Fitting an antibody to a PIN family toxin

How can an antibody cover greasy side chains while satisfying the charges and backbone groups scattered among them? This site on a toxin-antitoxin system PIN family toxin component from Cyclobacteriaceae poses that problem across helices, loops and strands. Burying a leucine is generally rewarding, but a polar group stripped of water needs a new partner.

Target sequence: MKNRAFIDTNIFLDLILDRGDFGSRVQKFLESSANRQVKLFTSVSCIQTIIYVLQKSNISPKVIRETIAKINLLVHLTQTNSEDIERAIQSEFKDLEDAILYQTAISNQCAYFITRNIKDFPKNFDKISVLLPEKF

Starting antibody Fv: VH: QVQLVQSGAEVKKPGASVKVSCKASGYTFTYYAMNWVRQAPRQGLEWMGMINLYSGNTRYAQKFKDRVTMTRDTSTSTVYMELSSLRSEDTAVYYCARSPTPYFYESLEYWGQGTLVTVSS VL: DIVMTQTPLSLSVTPGQPASISCRSSESLLTSRGASLLYWYLHKPGQPPQLLIYLISNRASGVPDRFSGSGSGTDFTLKISRVEAEDVGVYYCMQALYSRKTFGGGTKVEIK

Modelled complex:
């Protein structure tokens, strides 16, 4: 386990779409992670999902490109391998996409998994801390 | 062509408020954020805060957070900065400056012409 | 807030000679990916400020290649390889780490 945090798709969307006070909560997480020297990760599949959601929200192609460029300045991108898929299929997760992201985070030795959807994750995981950004 | 046109100079007494406007043209207003930066005489540039023009959400510098209010009117593509409880040290030129959204890093690419606010007894 | 310290406070430069301006931040400006959120502006007399350099070393549109930026983390430098009359003004560094922005105190550049 390294001082690494995997950031779920919904966290980037909270920042980008700035709904309620979710954007400011994510901003505070980013500040805290910098102060604590936490290395930030997300997957290429999360980037693809962000693009899809922004397109569905009628965000212009120019703005989408600028947004992805900014995310790429903040986080390391990683890919999911077949072993991550195999472990996800065997897991107790209800949502297989969440399971795949979780296994990807573990394969990259992340100590933290940052998401809005805590309740979608099984309880009592010992390998990685699943947290809201405001609880980091 | 991006343009930011600010309201005219103002003279105020201590304790009053001032509201400066910044009218934007030449781009899609709600895709960006508007920042306010001031310069007092013989002083440097000082960032006061910003407003996300899509959401209306604001973030203020700690020094100003209790006295500044930033608002926008999307129908007129205009941003407002109101500074209350004015003192003589608030005498400055106030600039609006556009930056991209989202919040996590931003350059100030386009600036208004500036608005002189003078606070005197 | 992050404090930005510029040196020198002023420069008087013979035309055609180089100039160098230093900027230091009280905290690291690095992102997780090693980018530094550091910007340079020029405030010419009678004009609003203008963006010169973004993200340490990238020239804004229309900025001549005699301007260059360098540095990392907490220590940054703006260089003008050959100062020209149109370069007169006050130069400011700015940090934008996580949206809260802070300017340096400024460096006035004049022609001898």
């Amino acid at each position: 386990m390294k001082n690494r945090a995997f950031i779920d798709t919904n966290i980037f969307l909270d920042l980008i779409l700035d709904r309620g006070d979710f954007g400011s909560r994510v901003q505070k997480f980013l500040e805290s992670s910098a102060n604590r020297q936490v290395k930030l990760f997300t997957s290429v599949s999360c980037i693809q999902t962000i693009i899809y959601v922004l397109q569905k929200s009628n965000i212009s192609p120019k703005v989408i490109r600028e947004t992805i460029a900014k995310i790429n300045l903040l986080v390391h991108l990683t890919q999911t391998n077949s072993e991550d898929i195999e472990r996800a299929i065997q897991s107790e997760f209800k949502d297989l996409e969440d399971a795949i992201l979780y296994q990807t985070a573990i394969s990259n030795q992340c100590a933290y998994f940052i998401t809005r959807n805590i309740k979608d994750f099984p309880k009592n995981f010992d390998k990685i801390s699943v947290l809201l950004p405001e609880k980091f | 062509q991006v343009q930011l046109v600010q309201s005219g100079a103002e003279v105020k007494k201590p304790g009053a408020s001032v509201k400066v406007s910044c009218k934007a043209s030449g781009y899609t207003f709600t895709y960006y954020a508007m920042n306010w930066v001031r310069q007092a005489p013989r002083q440097g540039l000082e960032w006061m805060g910003m407003i996300n023009l899509y959401s209306g959400n604001t973030r203020y510098a700690q020094k100003f957070k209790d006295r500044v209010t930033m608002t926008r009117d999307t129908s007129t593509s205009t941003v407002y900065m109101e500074l209350s409880s004015l003192r003589s040290e608030d005498t400055a030129v106030y600039y609006c400056a556009r930056s991209p959204t989202p919040y996590f890093y931003e350059s100030l690419e386009y600036w208004g012409q500036g608005t002189l606010v003078t606070v005197s007894s | 807030d992050i404090v930005m310290t510029q040196t020198p406070l002023s420069l008087s430069v013979t035309p055609g000679q180089p100039a160098s301006i230093s900027c230091r931040s009280s905290e690291s400006l690095l992102t997780s990916r090693g980018a530094s959120l550091l910007y340079w502006y020029l405030h010419k007399p009678g004009q609003p400020p203008q963006l010169l350099i973004y993200l340490i070393s990238n020239r804004a549109s229309g900025v001549p290649d005699r301007f260059s930026g360098s540095g990392s983390g907490t220590d940054f430098t703006l260089k003008i390889s050959r100062v020209e009359a149109e370069d007169v003004g006050v130069y400011y560094c700015m940090q934008a780490l996580y949206s809260r922005k802070t300017f340096g105190g400024g460096t006035k550049v004049e022609i001898k």

Every structure and binding outcome here is predicted, and none is measured. H: and L: mark the antibody's heavy and light chains, and residues without a prefix belong to the target. Numbering runs sequentially along each chain.

1. Q: What does L:Ser32→Val do in CDR-L1? A: The mutant is strongly disfavored by the calculation. The serine rests against Leu40 and hydrogen-bonds to its backbone, while its own backbone bonds to His76. With valine, no reliable binding arrangement emerges. A branched side chain without a hydroxyl probably suits this close, polar spot poorly. Serine stays.

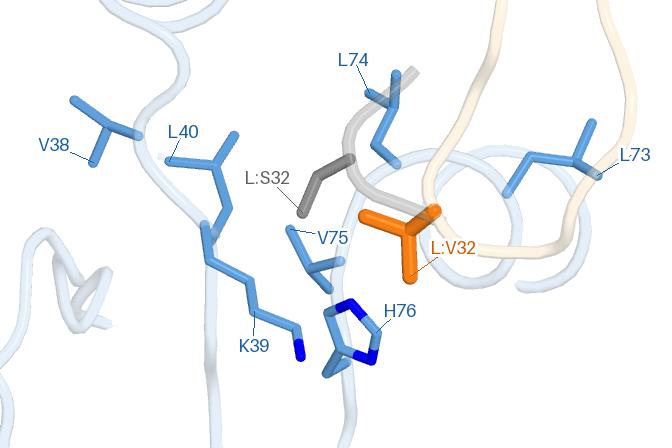
L:Ser32→Val, laid onto the earlier design's pose near Leu40 and His76, with the old side chain gray, the new one orange and target residues blue. In every panel, a dashed line is a polar contact in that particular model; the discussion ignores those that don't recur across predictions.

2. Q: How does H:Ser55→Tyr + L:Ser99→Leu fare, in CDR-H2 and CDR-L3? A: The calculation heavily disfavors the pair. H:Ser55 touches and hydrogen-bonds to Asp18, whereas L:Ser99 only grazes Gln27. The mutant cannot be placed with confidence. Crowding beside Asp18 is plausible, but either larger side chain could be responsible, and neither is kept.

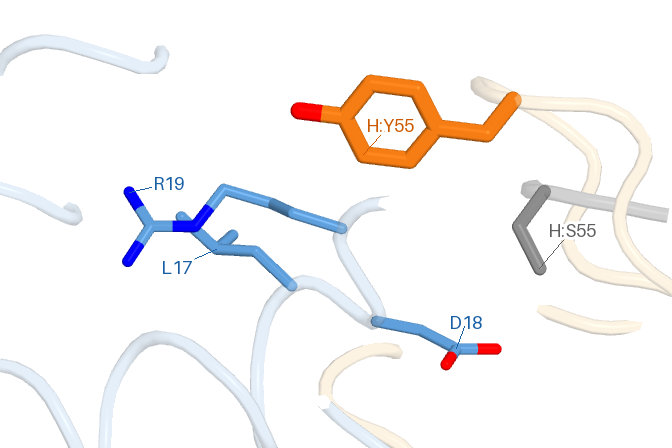
H:Ser55→Tyr beside Leu17, Asp18 and Arg19.

3. Q: What follows from L:Thr31→Val + L:Arg33→Asn in CDR-L1? A: This mutant is disfavored and set aside. The threonine bonds to the backbone of Leu73 and the arginine to that of Asn72, and together they cover Leu73 through His76. The new pose is uncertain. Valine lacks the hydroxyl and asparagine the reach, so both backbone bonds may suffer.

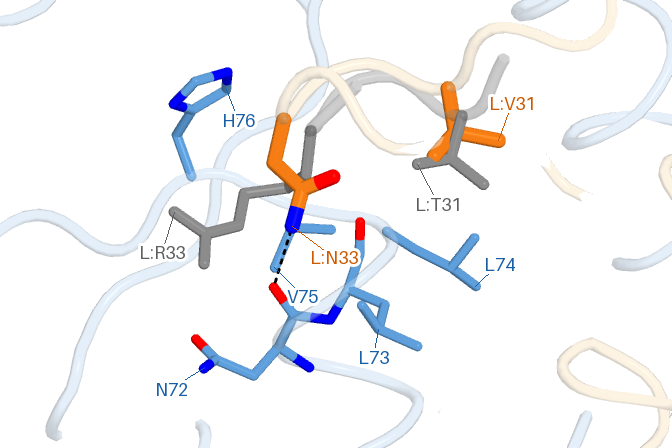
L:Thr31→Val + L:Arg33→Asn along the stretch from Asn72 to His76.

4. Q: What about H:Ser55→Asn + L:Tyr98→Thr, in CDR-H2 and CDR-L3? A: The calculation disfavors it. Asparagine bonds to the backbone of Asp18, but H:Tyr103 loses its hold on that residue. L:Tyr98 spans Gln27, Leu30, Glu31 and Ala34, while threonine reaches only Glu31. Losses at either patch could outweigh a new contact between L:Leu55 and Leu73, and the pair is dropped.

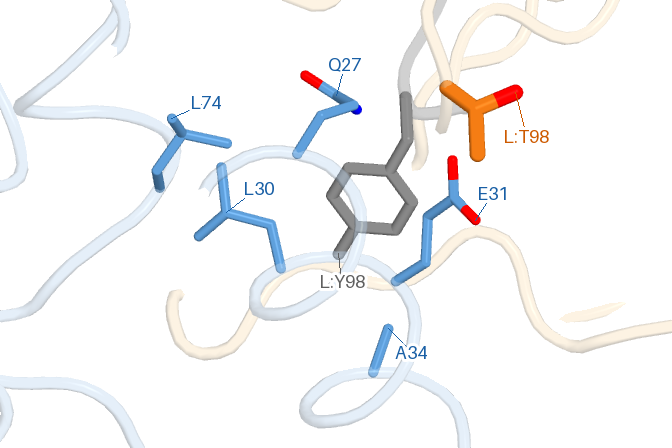
L:Tyr98→Thr with Gln27, Leu30, Glu31 and Ala34.

5. Q: How is H:Tyr105→Arg received in CDR-H3? A: It is disfavored by the calculation. The tyrosine lies against Lys70 and Leu73, while arginine finds no lasting partner, and L:Tyr98 also loses contact with Leu30. A ring probably suits leucine and the hydrocarbon stem of lysine better than another positive charge does. Tyrosine remains.

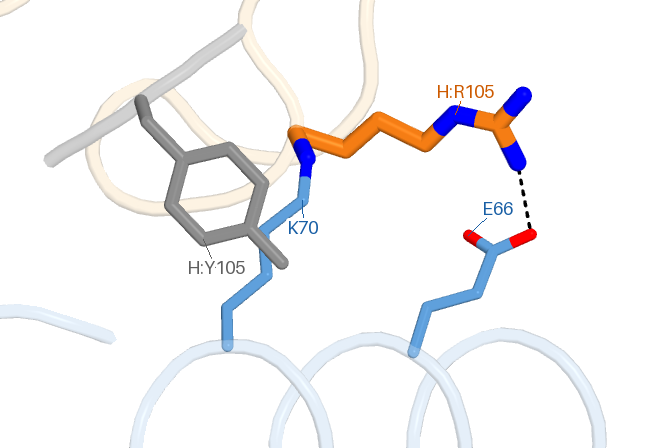
H:Tyr105→Arg near Glu66 and Lys70, with the old binder laid onto the new pose.

6. Q: What happens when L:Tyr98→Phe removes a hydroxyl from CDR-L3? A: The calculation is essentially indifferent. The ring still covers Leu30, Glu31 and Ala34. This residue's backbone bond to Gln27 disappears, and H:Arg59 bonds to Gln27 instead. The hydroxyl seems dispensable, but the substitution brings no clear gain and is not adopted.

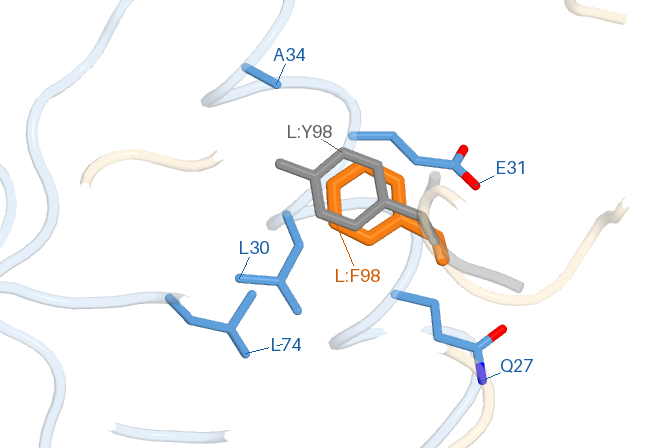
L:Tyr98→Phe facing Gln27, Leu30, Glu31 and Ala34.

7. Q: Where does H:Pro100→Tyr + L:Tyr98→Asn, in CDR-H3 and CDR-L3, leave us? A: The mutant is neither favored nor disfavored. Proline touches Lys70, and the new tyrosine adds Val63 and Thr67, hydrogen-bonding to the latter. Meanwhile, L:Asn98 retains only Glu31. A gain in one loop may offset a loss in the other, though both could simply matter little. The start remains the best design so far.

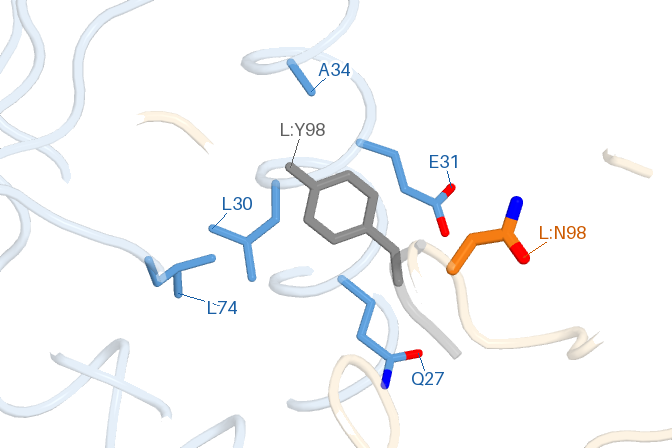
L:Tyr98→Asn near Gln27, Leu30, Glu31 and Ala34.

8. Q: What is the effect of L:Ser32→Gly in CDR-L1? A: Glycine is strongly disfavored. No trustworthy pose replaces the one in which serine meets Leu40 and His76. Since both a larger and a smaller residue fare badly, bulk alone is an unlikely explanation. Both lack the hydroxyl that can bond to the Leu40 backbone, and glycine may also loosen the loop.

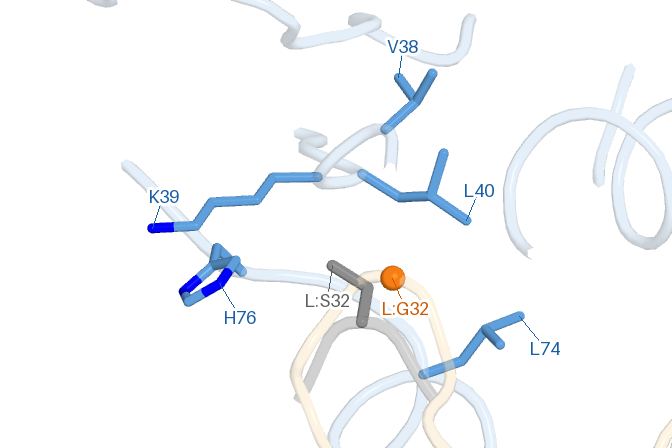
L:Ser32→Gly beside Lys39, Leu40 and His76.

9. Q: What does reversing a CDR-L1 charge with L:Arg33→Glu do? A: The calculation disfavors it by a wide margin, so arginine stays. Arginine bonds to the Asn72 backbone and lies along Leu73, Val75 and His76. Glutamate is shorter and cannot donate a hydrogen bond to a backbone carbonyl. That may explain the result, although the mutant's pose is too uncertain to inspect.

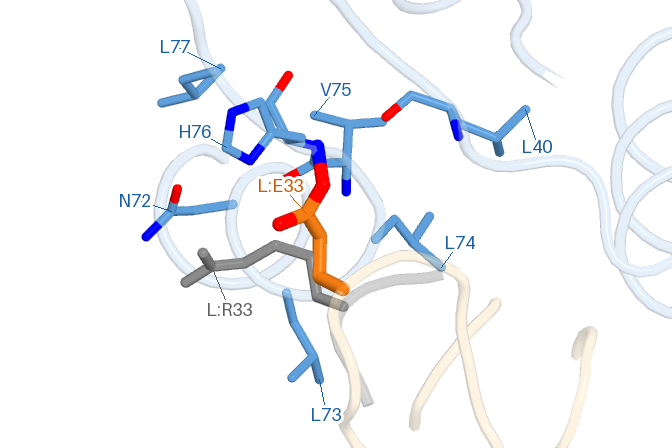
L:Arg33→Glu with Asn72, Leu73, Val75 and His76.

10. Q: How does H:Pro102→Leu + H:Tyr103→Leu fare in CDR-H3? A: It is strongly favored by the calculation and becomes the best design so far. H:Leu102 touches Ile16, as proline does. H:Tyr103 bonds to Asp18, but its replacement settles against Leu15, Ile16 and Lys70. Asp18 gives up hydrogen bonds from H:Asn52, H:Ser55 and H:Asn57 and gains a salt bridge with H:Arg59. The rearrangement plausibly pairs grease with grease and charge with charge, though neither substitution can be credited alone.

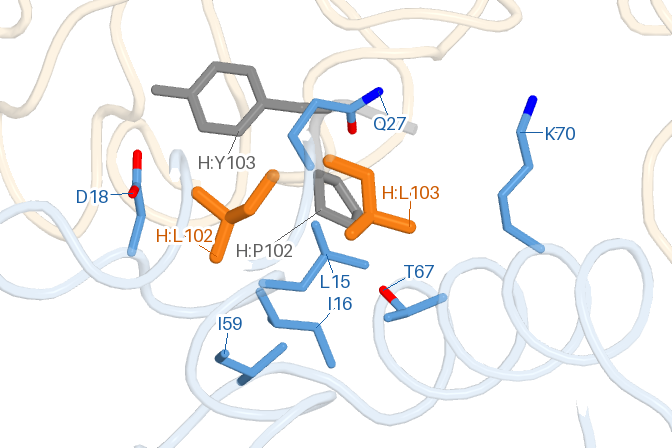
H:Pro102→Leu + H:Tyr103→Leu among Leu15, Ile16, Asp18 and Lys70.

11. Q: With those leucines in place, what does H:Tyr31→Asp do in CDR-H1? A: The calculation favors it, and it is carried forward. Tyrosine lies along Asn58, Ile59, Ser60 and Val63, bonding to the Asn58 backbone. Aspartate keeps Ile59 and Val63 and bonds to both the backbone and side chain of Ser60, while H:Thr101 gains contact with Val63. A compact hydrogen-bond acceptor appears to suit this target loop better than a broad ring.

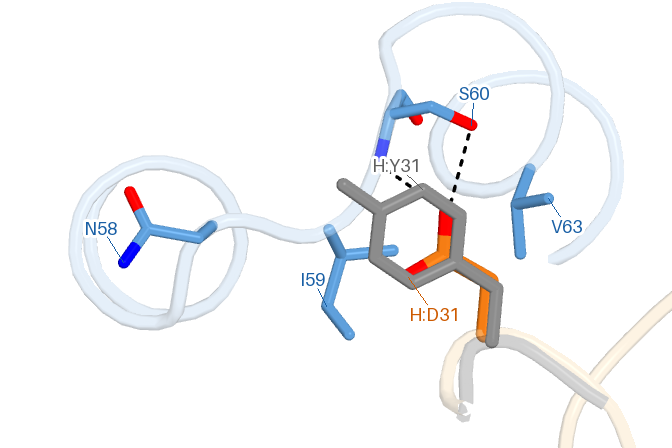
H:Tyr31→Asp beside Asn58, Ile59, Ser60 and Val63.

12. Q: What comes of H:Asn52→Arg + H:Phe104→Tyr, in CDR-H2 and CDR-H3? A: Against the best design so far, it is strongly disfavored. Arginine keeps asparagine's bond to the Ile16 backbone, adds one to the Leu15 backbone and forms a salt bridge with Asp18. Tyrosine stays on Gln27 and also bonds to Asp18. However, H:Tyr54 leaves Leu17, Ser57 and Ile59. Extra partners for an already paired aspartate may not repay that lost packing.

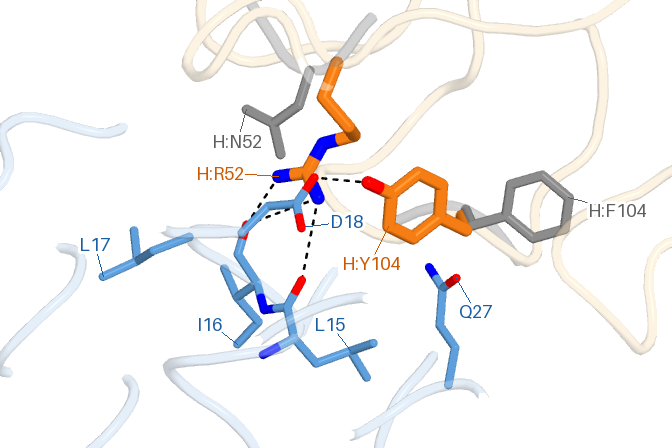
H:Asn52→Arg + H:Phe104→Tyr with Leu15, Ile16, Asp18 and Gln27.

13. Q: How does L:Ser99→His fare in CDR-L3? A: The calculation has no clear preference, and serine stays. Histidine preserves the Gln27 contact and adds a hydrogen bond to Glu31. Lys70 also gains bonds from L:Tyr39 and the H:Tyr105 backbone. These additions bring no evident benefit, perhaps because they replace equally good bonds to water.

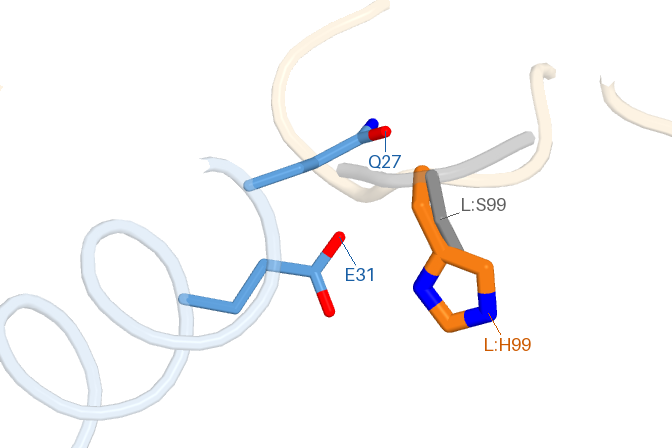
L:Ser99→His near Gln27 and Glu31.

14. Q: And L:Ser99→Asp at the same position? A: This mutant also comes out level and is not kept. Aspartate touches Gln27 as serine does, and the same new bonds to Lys70 appear. The position seems to tolerate quite different polar side chains.

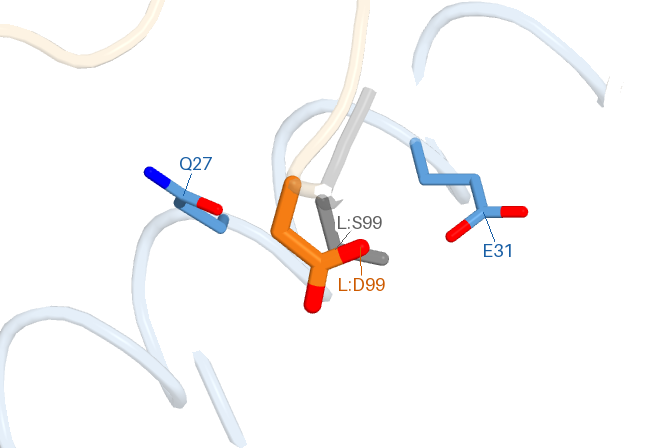
L:Ser99→Asp near Gln27 and Glu31.

15. Q: What happens with H:Tyr54→Lys + L:Thr31→Ile, in CDR-H2 and CDR-L1? A: The pair is disfavored and dropped. Tyrosine covers Leu17, Ser57 and Ile59, whereas lysine merely brushes Ser57. Isoleucine loses threonine's bond to the Leu73 backbone and scarcely meets Leu73 or Leu74. H:Phe104 picks up Leu30 and Leu74, apparently too little compensation. The cost cannot be divided between the substitutions.

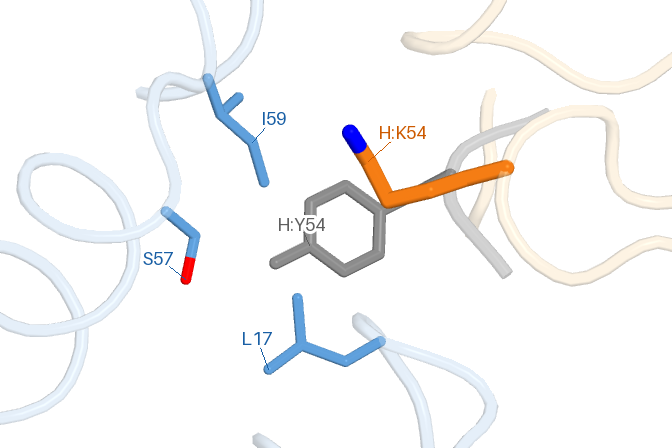
H:Tyr54→Lys beside Leu17, Ser57 and Ile59.

16. Q: What does H:Glu106→Gln do in CDR-H3? A: The calculation disfavors it. Glutamate forms a salt bridge with Lys70, while glutamine makes no consistent target contact, and H:Thr101 slips away from Val63, Glu66 and Thr67. Because the side chains are similar in size, the negative charge is probably what matters. Glutamate is retained.

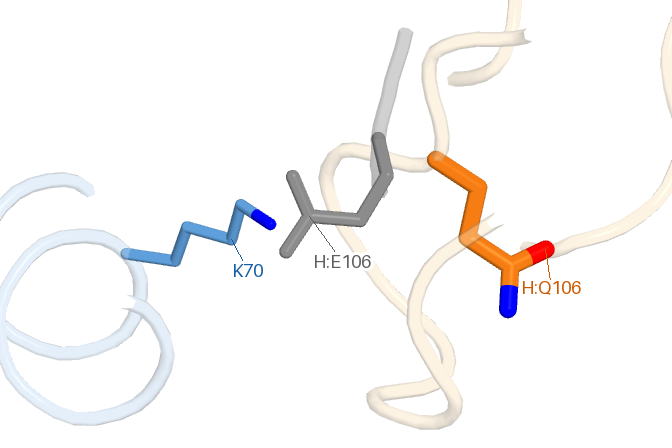
H:Glu106→Gln next to Lys70.

17. Q: What follows from L:Arg100→Pro in CDR-L3? A: Proline is favored by the calculation and is kept. The arginine pairs with Glu31 in the starting design but has no stable target partner in the best design so far, and proline has none either. Elsewhere, L:Ser32 gains a bond to His76, while H:Leu103 leaves Thr67 and L:Ser99 leaves Gln27. New bonds to Lys70 form, but mutants 13 and 14 have those without benefit. The contacts do not settle the cause, which may involve a stiffer loop.

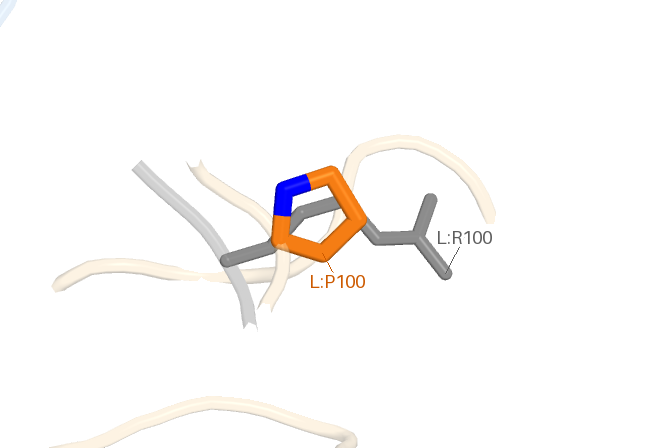
L:Arg100→Pro, with no target residue close enough to be drawn.

The best design overall carries H:Tyr31→Asp + H:Pro102→Leu + H:Tyr103→Leu + L:Arg100→Pro. The calculation strongly favors it over the start, and its interface is confidently predicted.

Final sequence: VH: QVQLVQSGAEVKKPGASVKVSCKASGYTFTDYAMNWVRQAPRQGLEWMGMINLYSGNTRYAQKFKDRVTMTRDTSTSTVYMELSSLRSEDTAVYYCARSPTLLFYESLEYWGQGTLVTVSS VL: DIVMTQTPLSLSVTPGQPASISCRSSESLLTSRGASLLYWYLHKPGQPPQLLIYLISNRASGVPDRFSGSGSGTDFTLKISRVEAEDVGVYYCMQALYSPKTFGGGTKVEIK

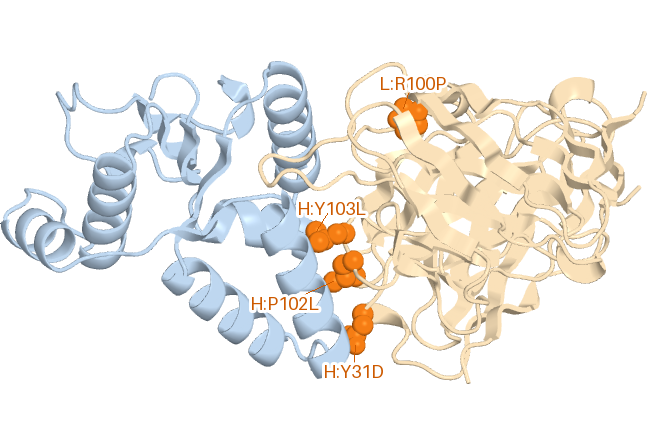
The whole final complex, with the target pale blue, the binder pale orange and the side chains that differ from the start as orange spheres.

What, then, does this target want from a binder? Along Leu40 and Asn72 to His76, the predictions favor side chains that donate hydrogen bonds to backbone: a small hydroxyl at L:Ser32, a long donor at L:Arg33 and probably the hydroxyl of L:Thr31, which is changed only in pairs. At Ser60 they favor a compact acceptor, H:Asp31.

Around Leu15 and Ile16, they favor the aliphatic pair H:Leu102 and H:Leu103, accompanied by a salt bridge from H:Arg59 to Asp18. Lys70 is best served in these models by a ring at H:Tyr105 and a negative charge at H:Glu106. Paired substitutions also suggest keeping the ring of H:Tyr54 against Leu17 and Ile59. CDR-L3 is more permissive, accepting L:Phe98, L:His99 or L:Asp99 and preferring L:Pro100, which makes no steady contact itself.

The predictions argue against stripping CDR-L1 of its donors, placing positive charge beside Lys70 or neutralizing its partner, and adding polar bonds around Asp18 at the expense of nearby packing.